Designing a binder against a Bacillota thioesterase domain

One aspartate gives this site its character: it sits in a loop just past an exposed strand, a negative charge within reach of anything that docks alongside. The target is a thioesterase domain-containing protein from Bacillota, and the binder is a 69-residue minibinder. Every structure and every binding outcome here comes from computation; nothing has been measured at the bench.

Target sequence: MSEDYSYEDNLAGQKMTKEERYSKMIDYMNSVPDFNLHNGIKLTELRDNFASCRVELTPESINAQGMAHGGLIFSICDVAAGFAAASIDRRCVTQASNINFLRPALGAYLTAKAEPIKVGKTISVVEARVYDDSGRLVAVSTFSIFYT
Starting binder sequence: GRRIRRMRAGEYEVELTVYYWLDENGSLNWEVRPDVDELPEDPEARRELEVARRQLTRDLLMFPDLRPR

Backbone model:
Amino acid sequence: MSEDYSYEDNLAGQKMTKEERYSKMIDYMNSVPDFNLHNGIKLTELRDNFASCRVELTPESINAQGMAHGGLIFSICDVAAGFAAASIDRRCVTQASNINFLRPALGAYLTAKAEPIKVGKTISVVEARVYDDSGRLVAVSTFSIFYT
Amino acid sequence: GRRIRRMRAGEYEVELTVYYWLDENGSLNWEVRPDVDELPEDPEARRELEVARRQLTRDLLMFPDLRPR
């Protein structure tokens, strides 16, 4: 795999900060026509040991009980946790997760905020919390993230 | 600058390249070639290229100091 690459890194002595790269990553992620875009999921903040994403709730987001679908809530947790874990300059994938739904998720949008609880050499444990548009905590999750 | 990945997408050999530069305002720009519609209509090949294009972009933005995969 690695032998198929060649590089020409020339920015004429200029440097791109992590903050600028992350700003571009947010714009890029939010423009890719994939699962996230189709479900209204946007990355909103990315910095060392932290990521936040938001999902706009629509009639299509709502389950038979009239509240946000649990799978959607999990999805914003997964996005936020993955970026929070990757924010230490290491590639990673989710190994395992659990989620607890604490209250009905209603309103115009939900926000997931993630940060590592423990950063290990091979695995990080990351917590993601989901808030409704009134700031109420609606879900809490943990992710075991494997560094690749 | 540029980063080149030589790969296979379906039956096709592809030289996937990300070109990147800082503009007049110091803002990062990039462009990935080829676009998926430049391959023949082979859904598997186009999907494999799209995945690789996204990986190269993410590596540029998230992990610029790591060796690409």

That aspartate is the target's D9. Just before it runs the target strand Y5, S6, Y7, E8, and the binder's first strand lies along it, with backbone hydrogen bonds from R2, I4 and R6. R2 also forms a salt bridge with E8, and R3 with D9. Further along, the binder's strand 3 meets the target helix that carries E20, R21, K24, M25 and Y28. The binder's helix sets M62 among the target's Y22, M25, L46, F83 and A86, and the loop after it reaches R90 and R91.

Each round applies one or more mutations to the running best, meaning the best design so far. Try to guess each answer before reading it.

Q: In which direction does S27K + L28I + R58I push predicted binding?
A: Upward, by a plain margin, and all three mutations join the running best. On strand 3, S27 hydrogen-bonds to the target's K24, whereas K27 forms a salt bridge with E20. I28 keeps L28's contacts with M16 and K24 and its backbone bond to E20. On the helix, I58 still packs against M25, as R58 does. The new pairing of opposite charges at E20 probably helps, but the three mutations arrive together and can't be ranked.

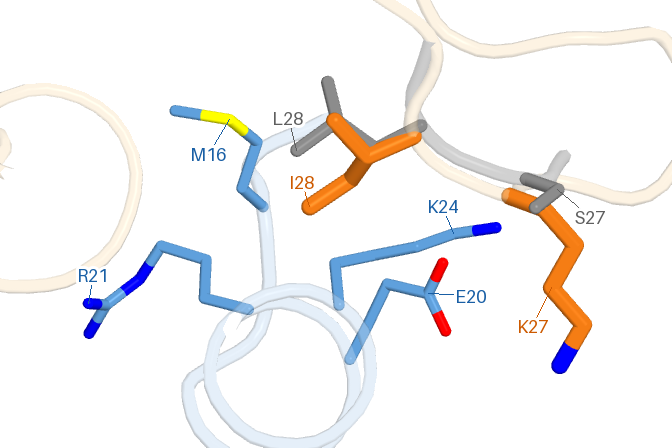
S27K and L28I in close-up, old side chains gray and new ones orange, near the target's M16, E20, R21 and K24 in blue. In every panel, a dashed line is a polar contact in that particular model; a bond that most other predictions lack is treated as absent in the text.

Q: In a hypothetical where the running best acquires V18L + T57V, which direction would predicted binding move?
A: Upward, most likely, again by a plain margin, and both mutations are kept. Position 18, on strand 2, has no steady contact with the target before or after. Position 57, on the helix, rests against the target's Y28 either way. Valine lacks threonine's hydroxyl, so it may suit that aromatic neighbor better, though the pair is never split to check.

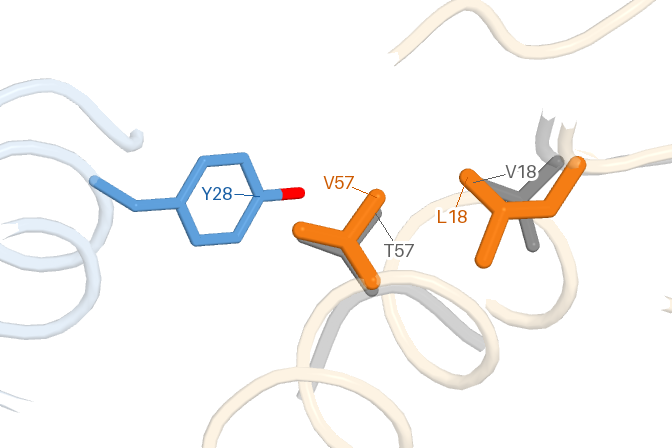
T57V and V18L in close-up, with the target's Y28.

Q: Does I4V + K27V + P68R make the modelled binder–target association less stable?
A: Yes, it becomes far less stable in the prediction, so the running best stays as it was. V4 keeps the backbone pairing with the target's S6. R68, in the end loop, gains a salt bridge with D4 and still touches Y5, but loses Y7. V27 gives up the salt bridge with E20 and leans on K24 instead, while neighboring I28 loses its backbone bonds to E20 and K24. The lost charge pair is a likely contributor, but the trio hides each mutation's share.

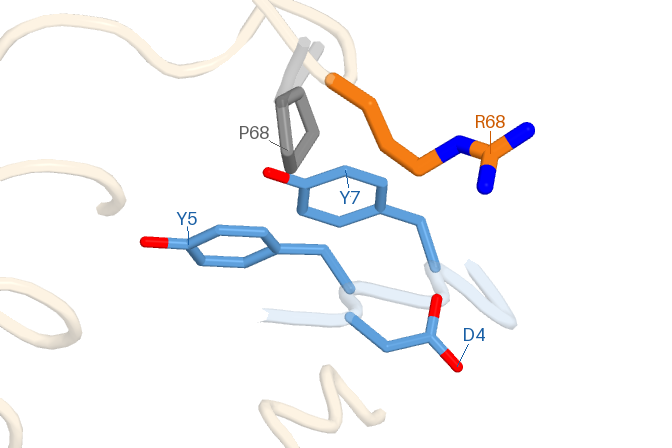
P68R in close-up, with the target's D4, Y5 and Y7.

Q: How's predicted binding affected by R3L + F63G?
A: Negatively, and by a large margin; neither mutation is kept. On strand 1, R3 packs on the target's Y7 and pairs with D9; L3 reaches Y7 and N10 but has no charge to offer D9. In the loop after the helix, F63 covers A86, D89, R90 and R91, and G63 has no side chain to do so, leaving only a backbone bond to R21. The whole binder also settles into a different position. Both losses look costly, and the round can't separate them.

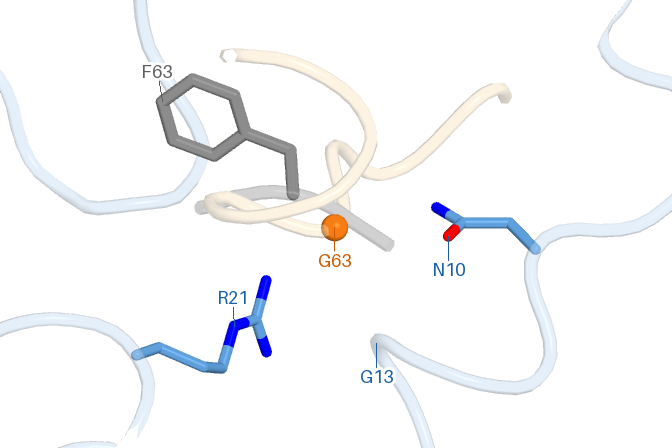
F63G in close-up, the old binder laid onto the new pose, with the target's N10, G13 and R21.

Q: In which direction does R3Y + I28M + P64T push predicted binding?
A: Downward, and far; the running best is unchanged. Y3 packs along the target's Y5, S6 and Y7 but drops the salt bridge with D9. M28 keeps M16 yet loses E20 and R21, along with the backbone bonds to E20 and K24. T64, in the loop, trades packing on R21 for hydrogen bonds to D89. Extra aromatic surface at position 3 apparently doesn't make up for the missing charge, though the other two mutations may share the blame.

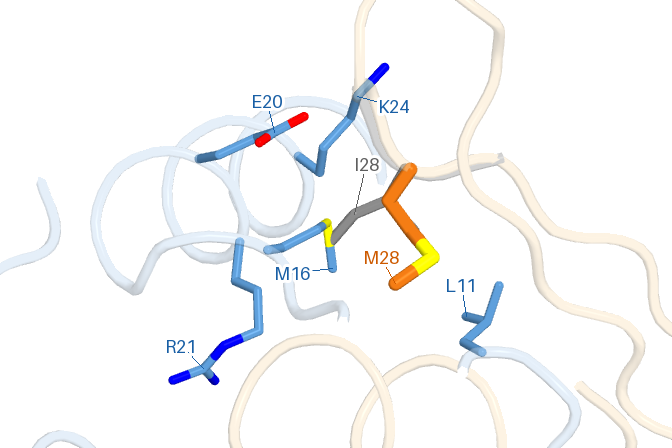
I28M in close-up, with the target's L11, M16, E20, R21 and K24.

Q: In a hypothetical where the running best acquires R3P, which direction would predicted binding move?
A: Downward, most likely, and by a large margin, so R3 stays. This mutation stands alone, so the result belongs to it. P3 touches only the target's Y5; the contact with Y7 and the salt bridge with D9 are gone. The neighbors suffer too: R2 loses its backbone pairing and salt bridge with E8, and I4 its backbone pairing with S6. Proline is uncharged and fits poorly in a paired strand, which probably explains the damage.

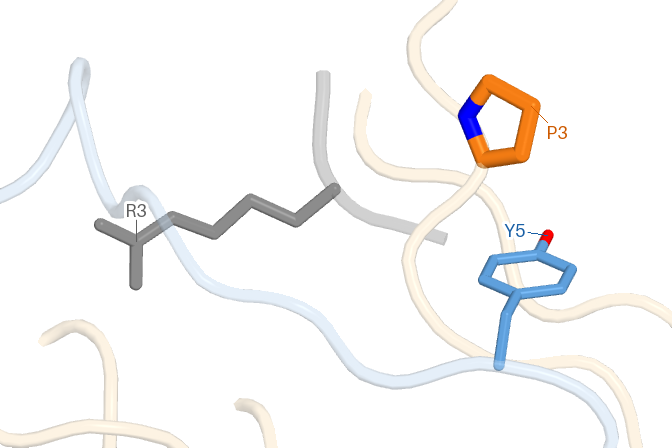
R3P in close-up, the old binder laid onto the new pose, with the target's Y5.

Q: Does R2H + L60V make the modelled binder–target association less stable?
A: Yes, far less stable by prediction, and neither mutation is carried forward. R2 binds the target's E8 through both backbone and side chain; H2 has only faint contact with Y7 and E8. On the helix, L60 packs against M16, while the smaller V60 just grazes R21. Histidine is a weaker partner for an acid than arginine, a plausible part of the loss, but L60V is there as well.

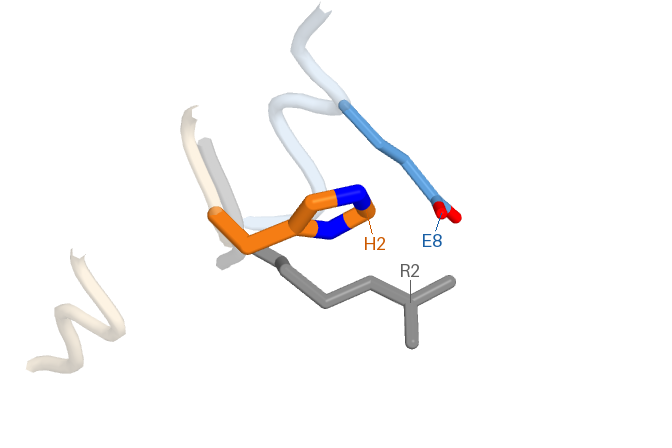
R2H in close-up, with the target's E8.

Q: How's predicted binding affected by I4N + Y20H?
A: It isn't, really; the prediction comes out about level, and the running best stands. N4 keeps the backbone pairing with the target's S6, which doesn't depend on the side chain. On strand 2, H20 keeps Y20's hydrogen bond to D9 and its packing on D9 and L11, giving up only M16. With the main contacts preserved, a flat result is reasonable.

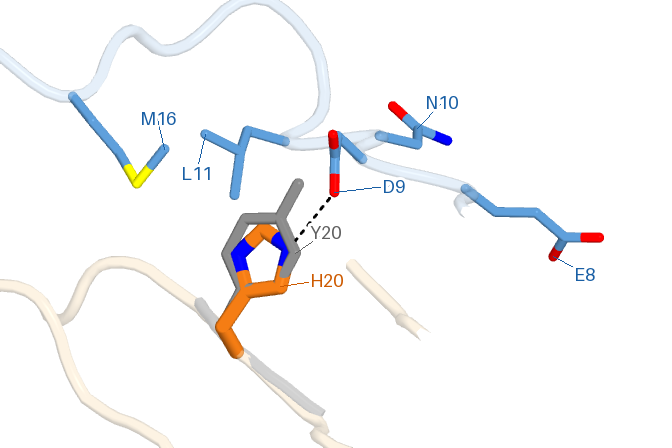
Y20H in close-up, with the target's E8, D9, N10, L11 and M16.

Q: In which direction does R2K + L61Y push predicted binding?
A: Downward, by a large margin, so both are dropped. Yet K2 keeps the backbone pairing, the packing and the salt bridge with the target's E8. On the helix, Y61 keeps the backbone bond to R21 and the packing on K24 and M25, and adds R21. What disappears is nearby: R3's salt bridge with D9 and Y20's hydrogen bond to the same residue. The direct contacts of the two mutations don't explain the drop, and neither can be singled out.

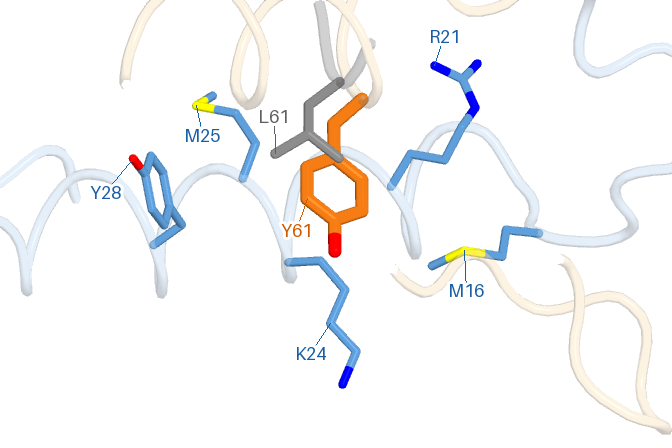
L61Y in close-up, with the target's M16, R21, K24, M25 and Y28.

Q: In a hypothetical where the running best acquires P64K, which direction would predicted binding move?
A: Downward, most likely, and far, so P64 remains. This is another mutation tested alone. P64, in the loop after the helix, packs on the target's R21; K64 makes only passing contact with R21 and D89. I28, over on strand 3, also loses its backbone bonds to E20 and K24. A positive charge placed beside R21 is probably unwelcome.

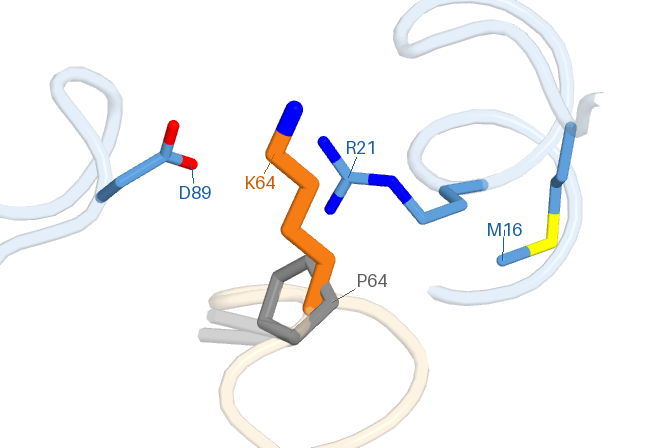
P64K in close-up, with the target's M16, R21 and D89.

Q: Does L22Y + M62F make the modelled binder–target association less stable?
A: Yes, the prediction is far less stable, and the running best doesn't change. On strand 2, L22 rests on the target's Q14 and K15, while Y22 moves to M16. On the helix, F62 keeps all of M62's neighbors, Y22, M25, L46, F83 and A86, and adds S87. Elsewhere, I28 loses E20 and L60 loses M16. The bulkier, stiffer rings may disturb the fit around them, but which one matters more stays open.

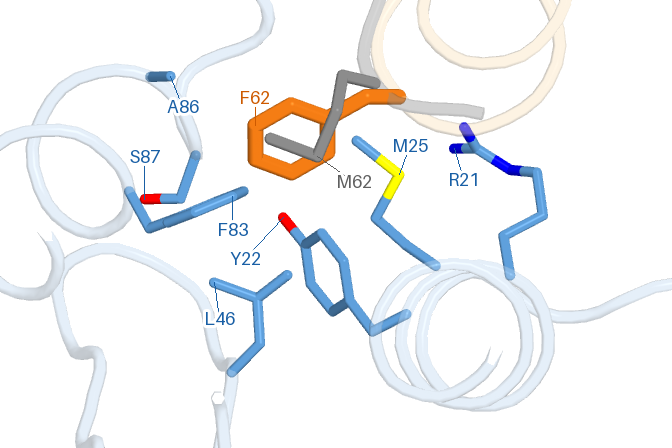
M62F in close-up, with the target's R21, Y22, M25, L46, F83, A86 and S87.

Q: How's predicted binding affected by R67P?
A: Positively, by a plain margin, and P67 joins the running best. The contacts alone wouldn't suggest it: R67, in the end loop, packs on the target's Y7 and pairs with D9, and P67 gives up both for a backbone bond to R91. R3 still holds D9, so the second arginine may be expendable there. Proline also stiffens a loop, but the contacts can't show whether that is the cause.

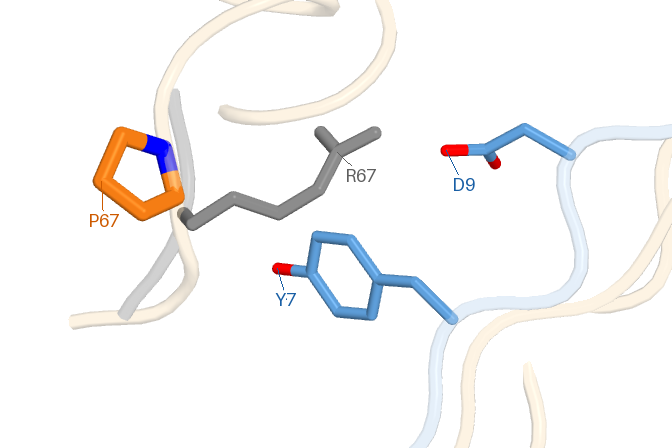
R67P in close-up, with the target's Y7 and D9.

Q: In which direction does R3V + R6K + P64L push predicted binding?
A: Downward, and far; none of the three is kept. V3 still touches the target's Y7 but can't pair with D9. K6 keeps the backbone bond to D4, and L64 still packs on R21. Nearby, G1 loses its backbone pairing with N10, and Y20 loses D9 and M16. The missing charge at position 3 is the clearest change, though not an isolated one.

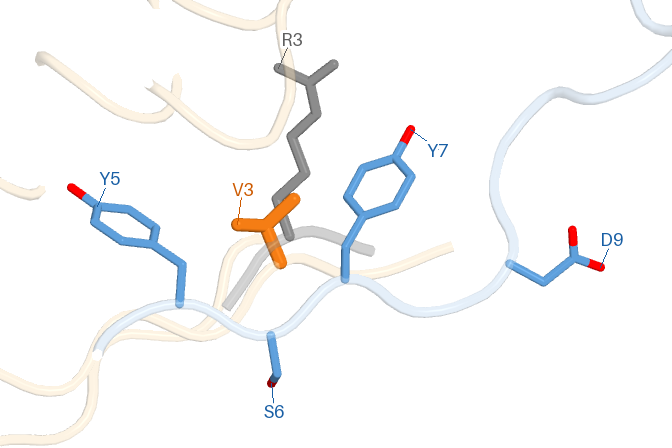
R3V in close-up, with the target's Y5, S6, Y7 and D9.

Q: In a hypothetical where the running best acquires R3K + R6N, which direction would predicted binding move?
A: Downward, most likely, by a large margin, so both arginines stay. K3 keeps the positive charge, yet finds no steady partner on the target. N6 loses the backbone bond to D4, and G1, R2 and I4 lose their backbone pairings as the binder shifts position. Charge alone evidently doesn't secure the pairing with D9 in this model, but R6N may have helped to loosen the strand.

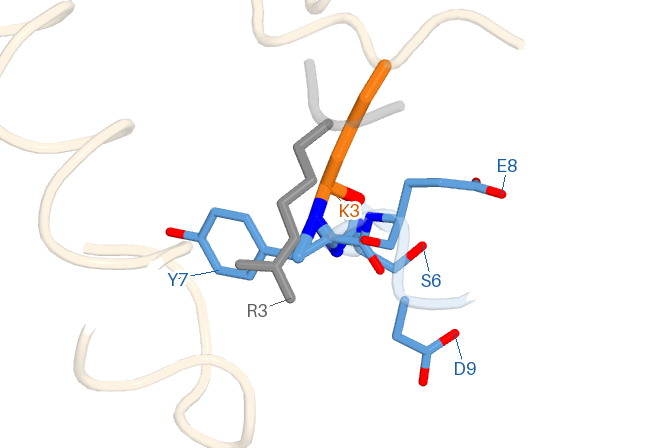
R3K in close-up, with the target's S6, Y7, E8 and D9.

Q: Does M62L make the modelled binder–target association less stable?
A: No, predicted stability is about the same, and the running best keeps M62. L62 still packs on the target's Y22, M25 and F83, though it loses L46 and A86. Leucine is greasy and close to methionine in size, which probably lets it stand in.

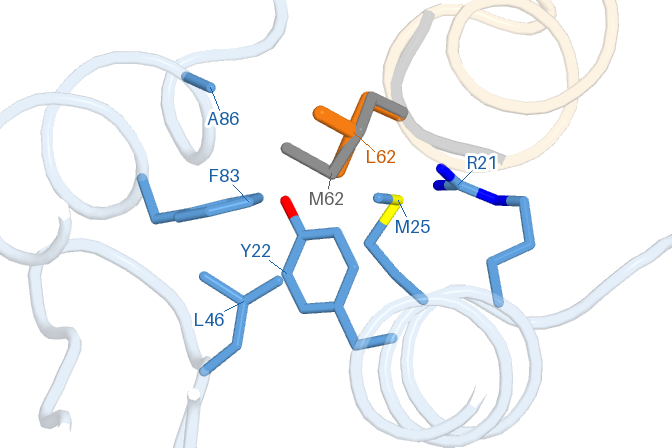
M62L in close-up, with the target's R21, Y22, M25, L46, F83 and A86.

Q: How's predicted binding affected by R54E + P64K?
A: Negatively, and by a large margin; neither is carried forward. On the helix, E54 exchanges R54's packing on the target's V32 for packing on Y28. K64 again makes only slight contact with R21 and D89, and P67 loses its backbone bond to R91. P64K is already far worse on its own in an earlier round, so it probably accounts for much of this, and R54E can't be judged.

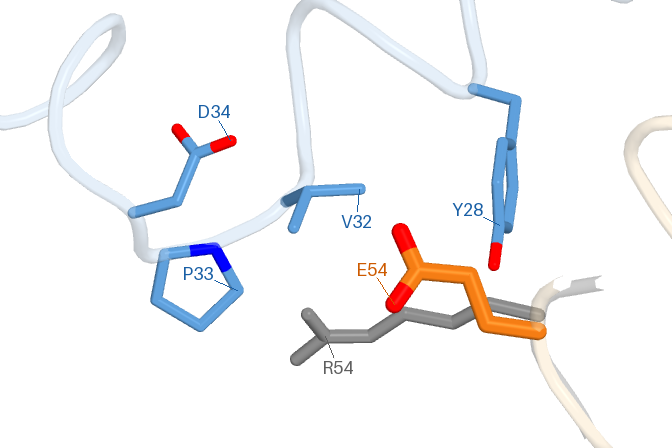
R54E in close-up, with the target's Y28, V32, P33 and D34.

Q: In which direction does R6S push predicted binding?
A: Nowhere; it stays put, and the running best keeps R6. On strand 1, position 6 meets the target's D4 through a backbone hydrogen bond, and S6 preserves it. The arginine side chain seems to add little here.

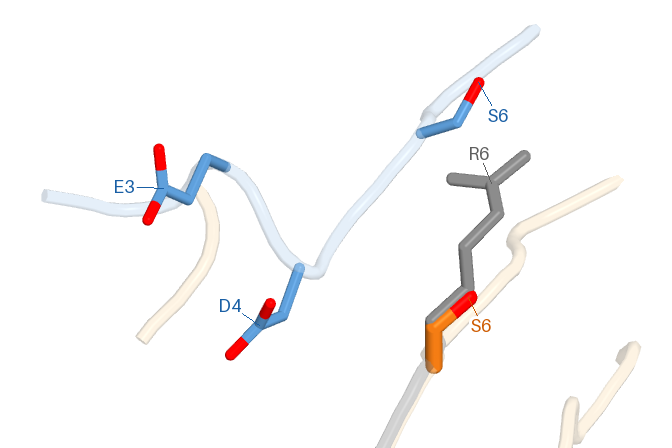
R6S in close-up, with the target's E3, D4 and S6.

Q: In a hypothetical where the running best acquires K27G + V57A, which direction would predicted binding move?
A: Downward, most likely, by a plain rather than a large margin, so neither is kept. G27 has no side chain to pair with the target's E20 and only skims E20 and K24. A57 still packs on Y28, with less bulk. The lost salt bridge is the more visible change, but the two aren't separated.

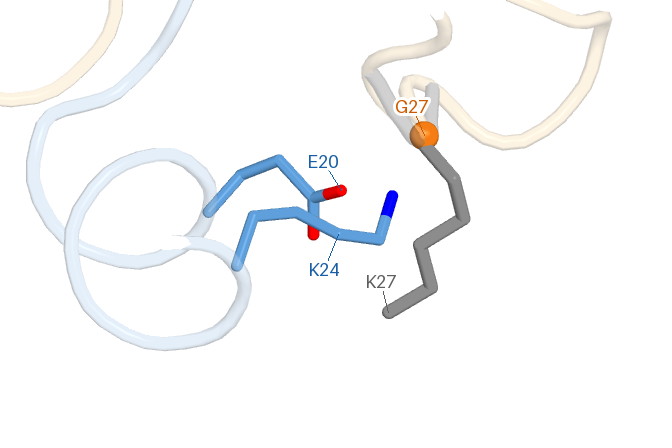
K27G in close-up, with the target's E20 and K24.

Q: Does I28Y + P64W make the modelled binder–target association less stable?
A: Yes, it becomes far less stable in the prediction, and the running best holds. Both newcomers make plenty of contact: Y28 packs on the target's Q14, K15, M16 and K24 and hydrogen-bonds to the backbone of Q14, K15 and M16, while W64 reaches K15, M16 and R21. But position 28 loses its backbone bond to E20, G1 loses its pairing with N10, and Y20 lets go of D9 and M16. The large rings may crowd out contacts that matter more.

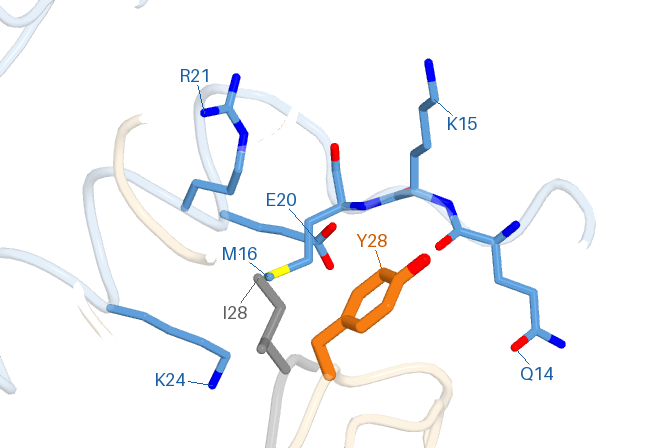
I28Y in close-up, with the target's Q14, K15, M16, E20, R21 and K24.

The overall best is the design completed by R67P: the starting binder plus V18L, S27K, L28I, T57V, R58I and R67P. It is predicted to bind far better than the start.

Final binder sequence: GRRIRRMRAGEYEVELTLYYWLDENGKINWEVRPDVDELPEDPEARRELEVARRQLVIDLLMFPDLPPR

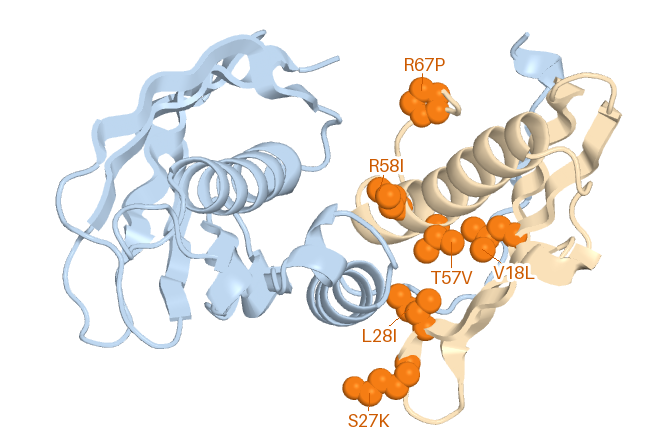
The whole final complex, target pale blue and binder pale orange, with the side chains that differ from the start shown as orange spheres.

What does this target want from a binder? The predictions favor a first strand that pairs backbone to backbone with the target's Y5–E8 stretch and carries arginine at position 3, facing D9. Leucine, tyrosine, proline, valine and lysine there all come with large losses, though only proline is tested alone. Arginine at position 2 suits E8; both rounds that replace it fail, but each includes a second mutation. Positions 4 and 6 work mainly through the backbone, so their side chains look freer: R6S is neutral alone, and I4N is neutral alongside Y20H.

On strand 3, the predictions favor lysine at 27 to answer E20 and isoleucine at 28, with the caveat that every replacement there comes in company. On the helix, they favor greasy side chains facing M25 and Y28, and a flexible, medium-sized one at 62, where methionine and leucine score alike. In the loop, proline fits at 64 and 67, and the lysine result at 64 is the firmest warning: avoid a positive charge beside R21. Avoid, too, trading a salt bridge or a backbone pairing for sheer bulk, since added contacts often accompany weaker predicted binding here.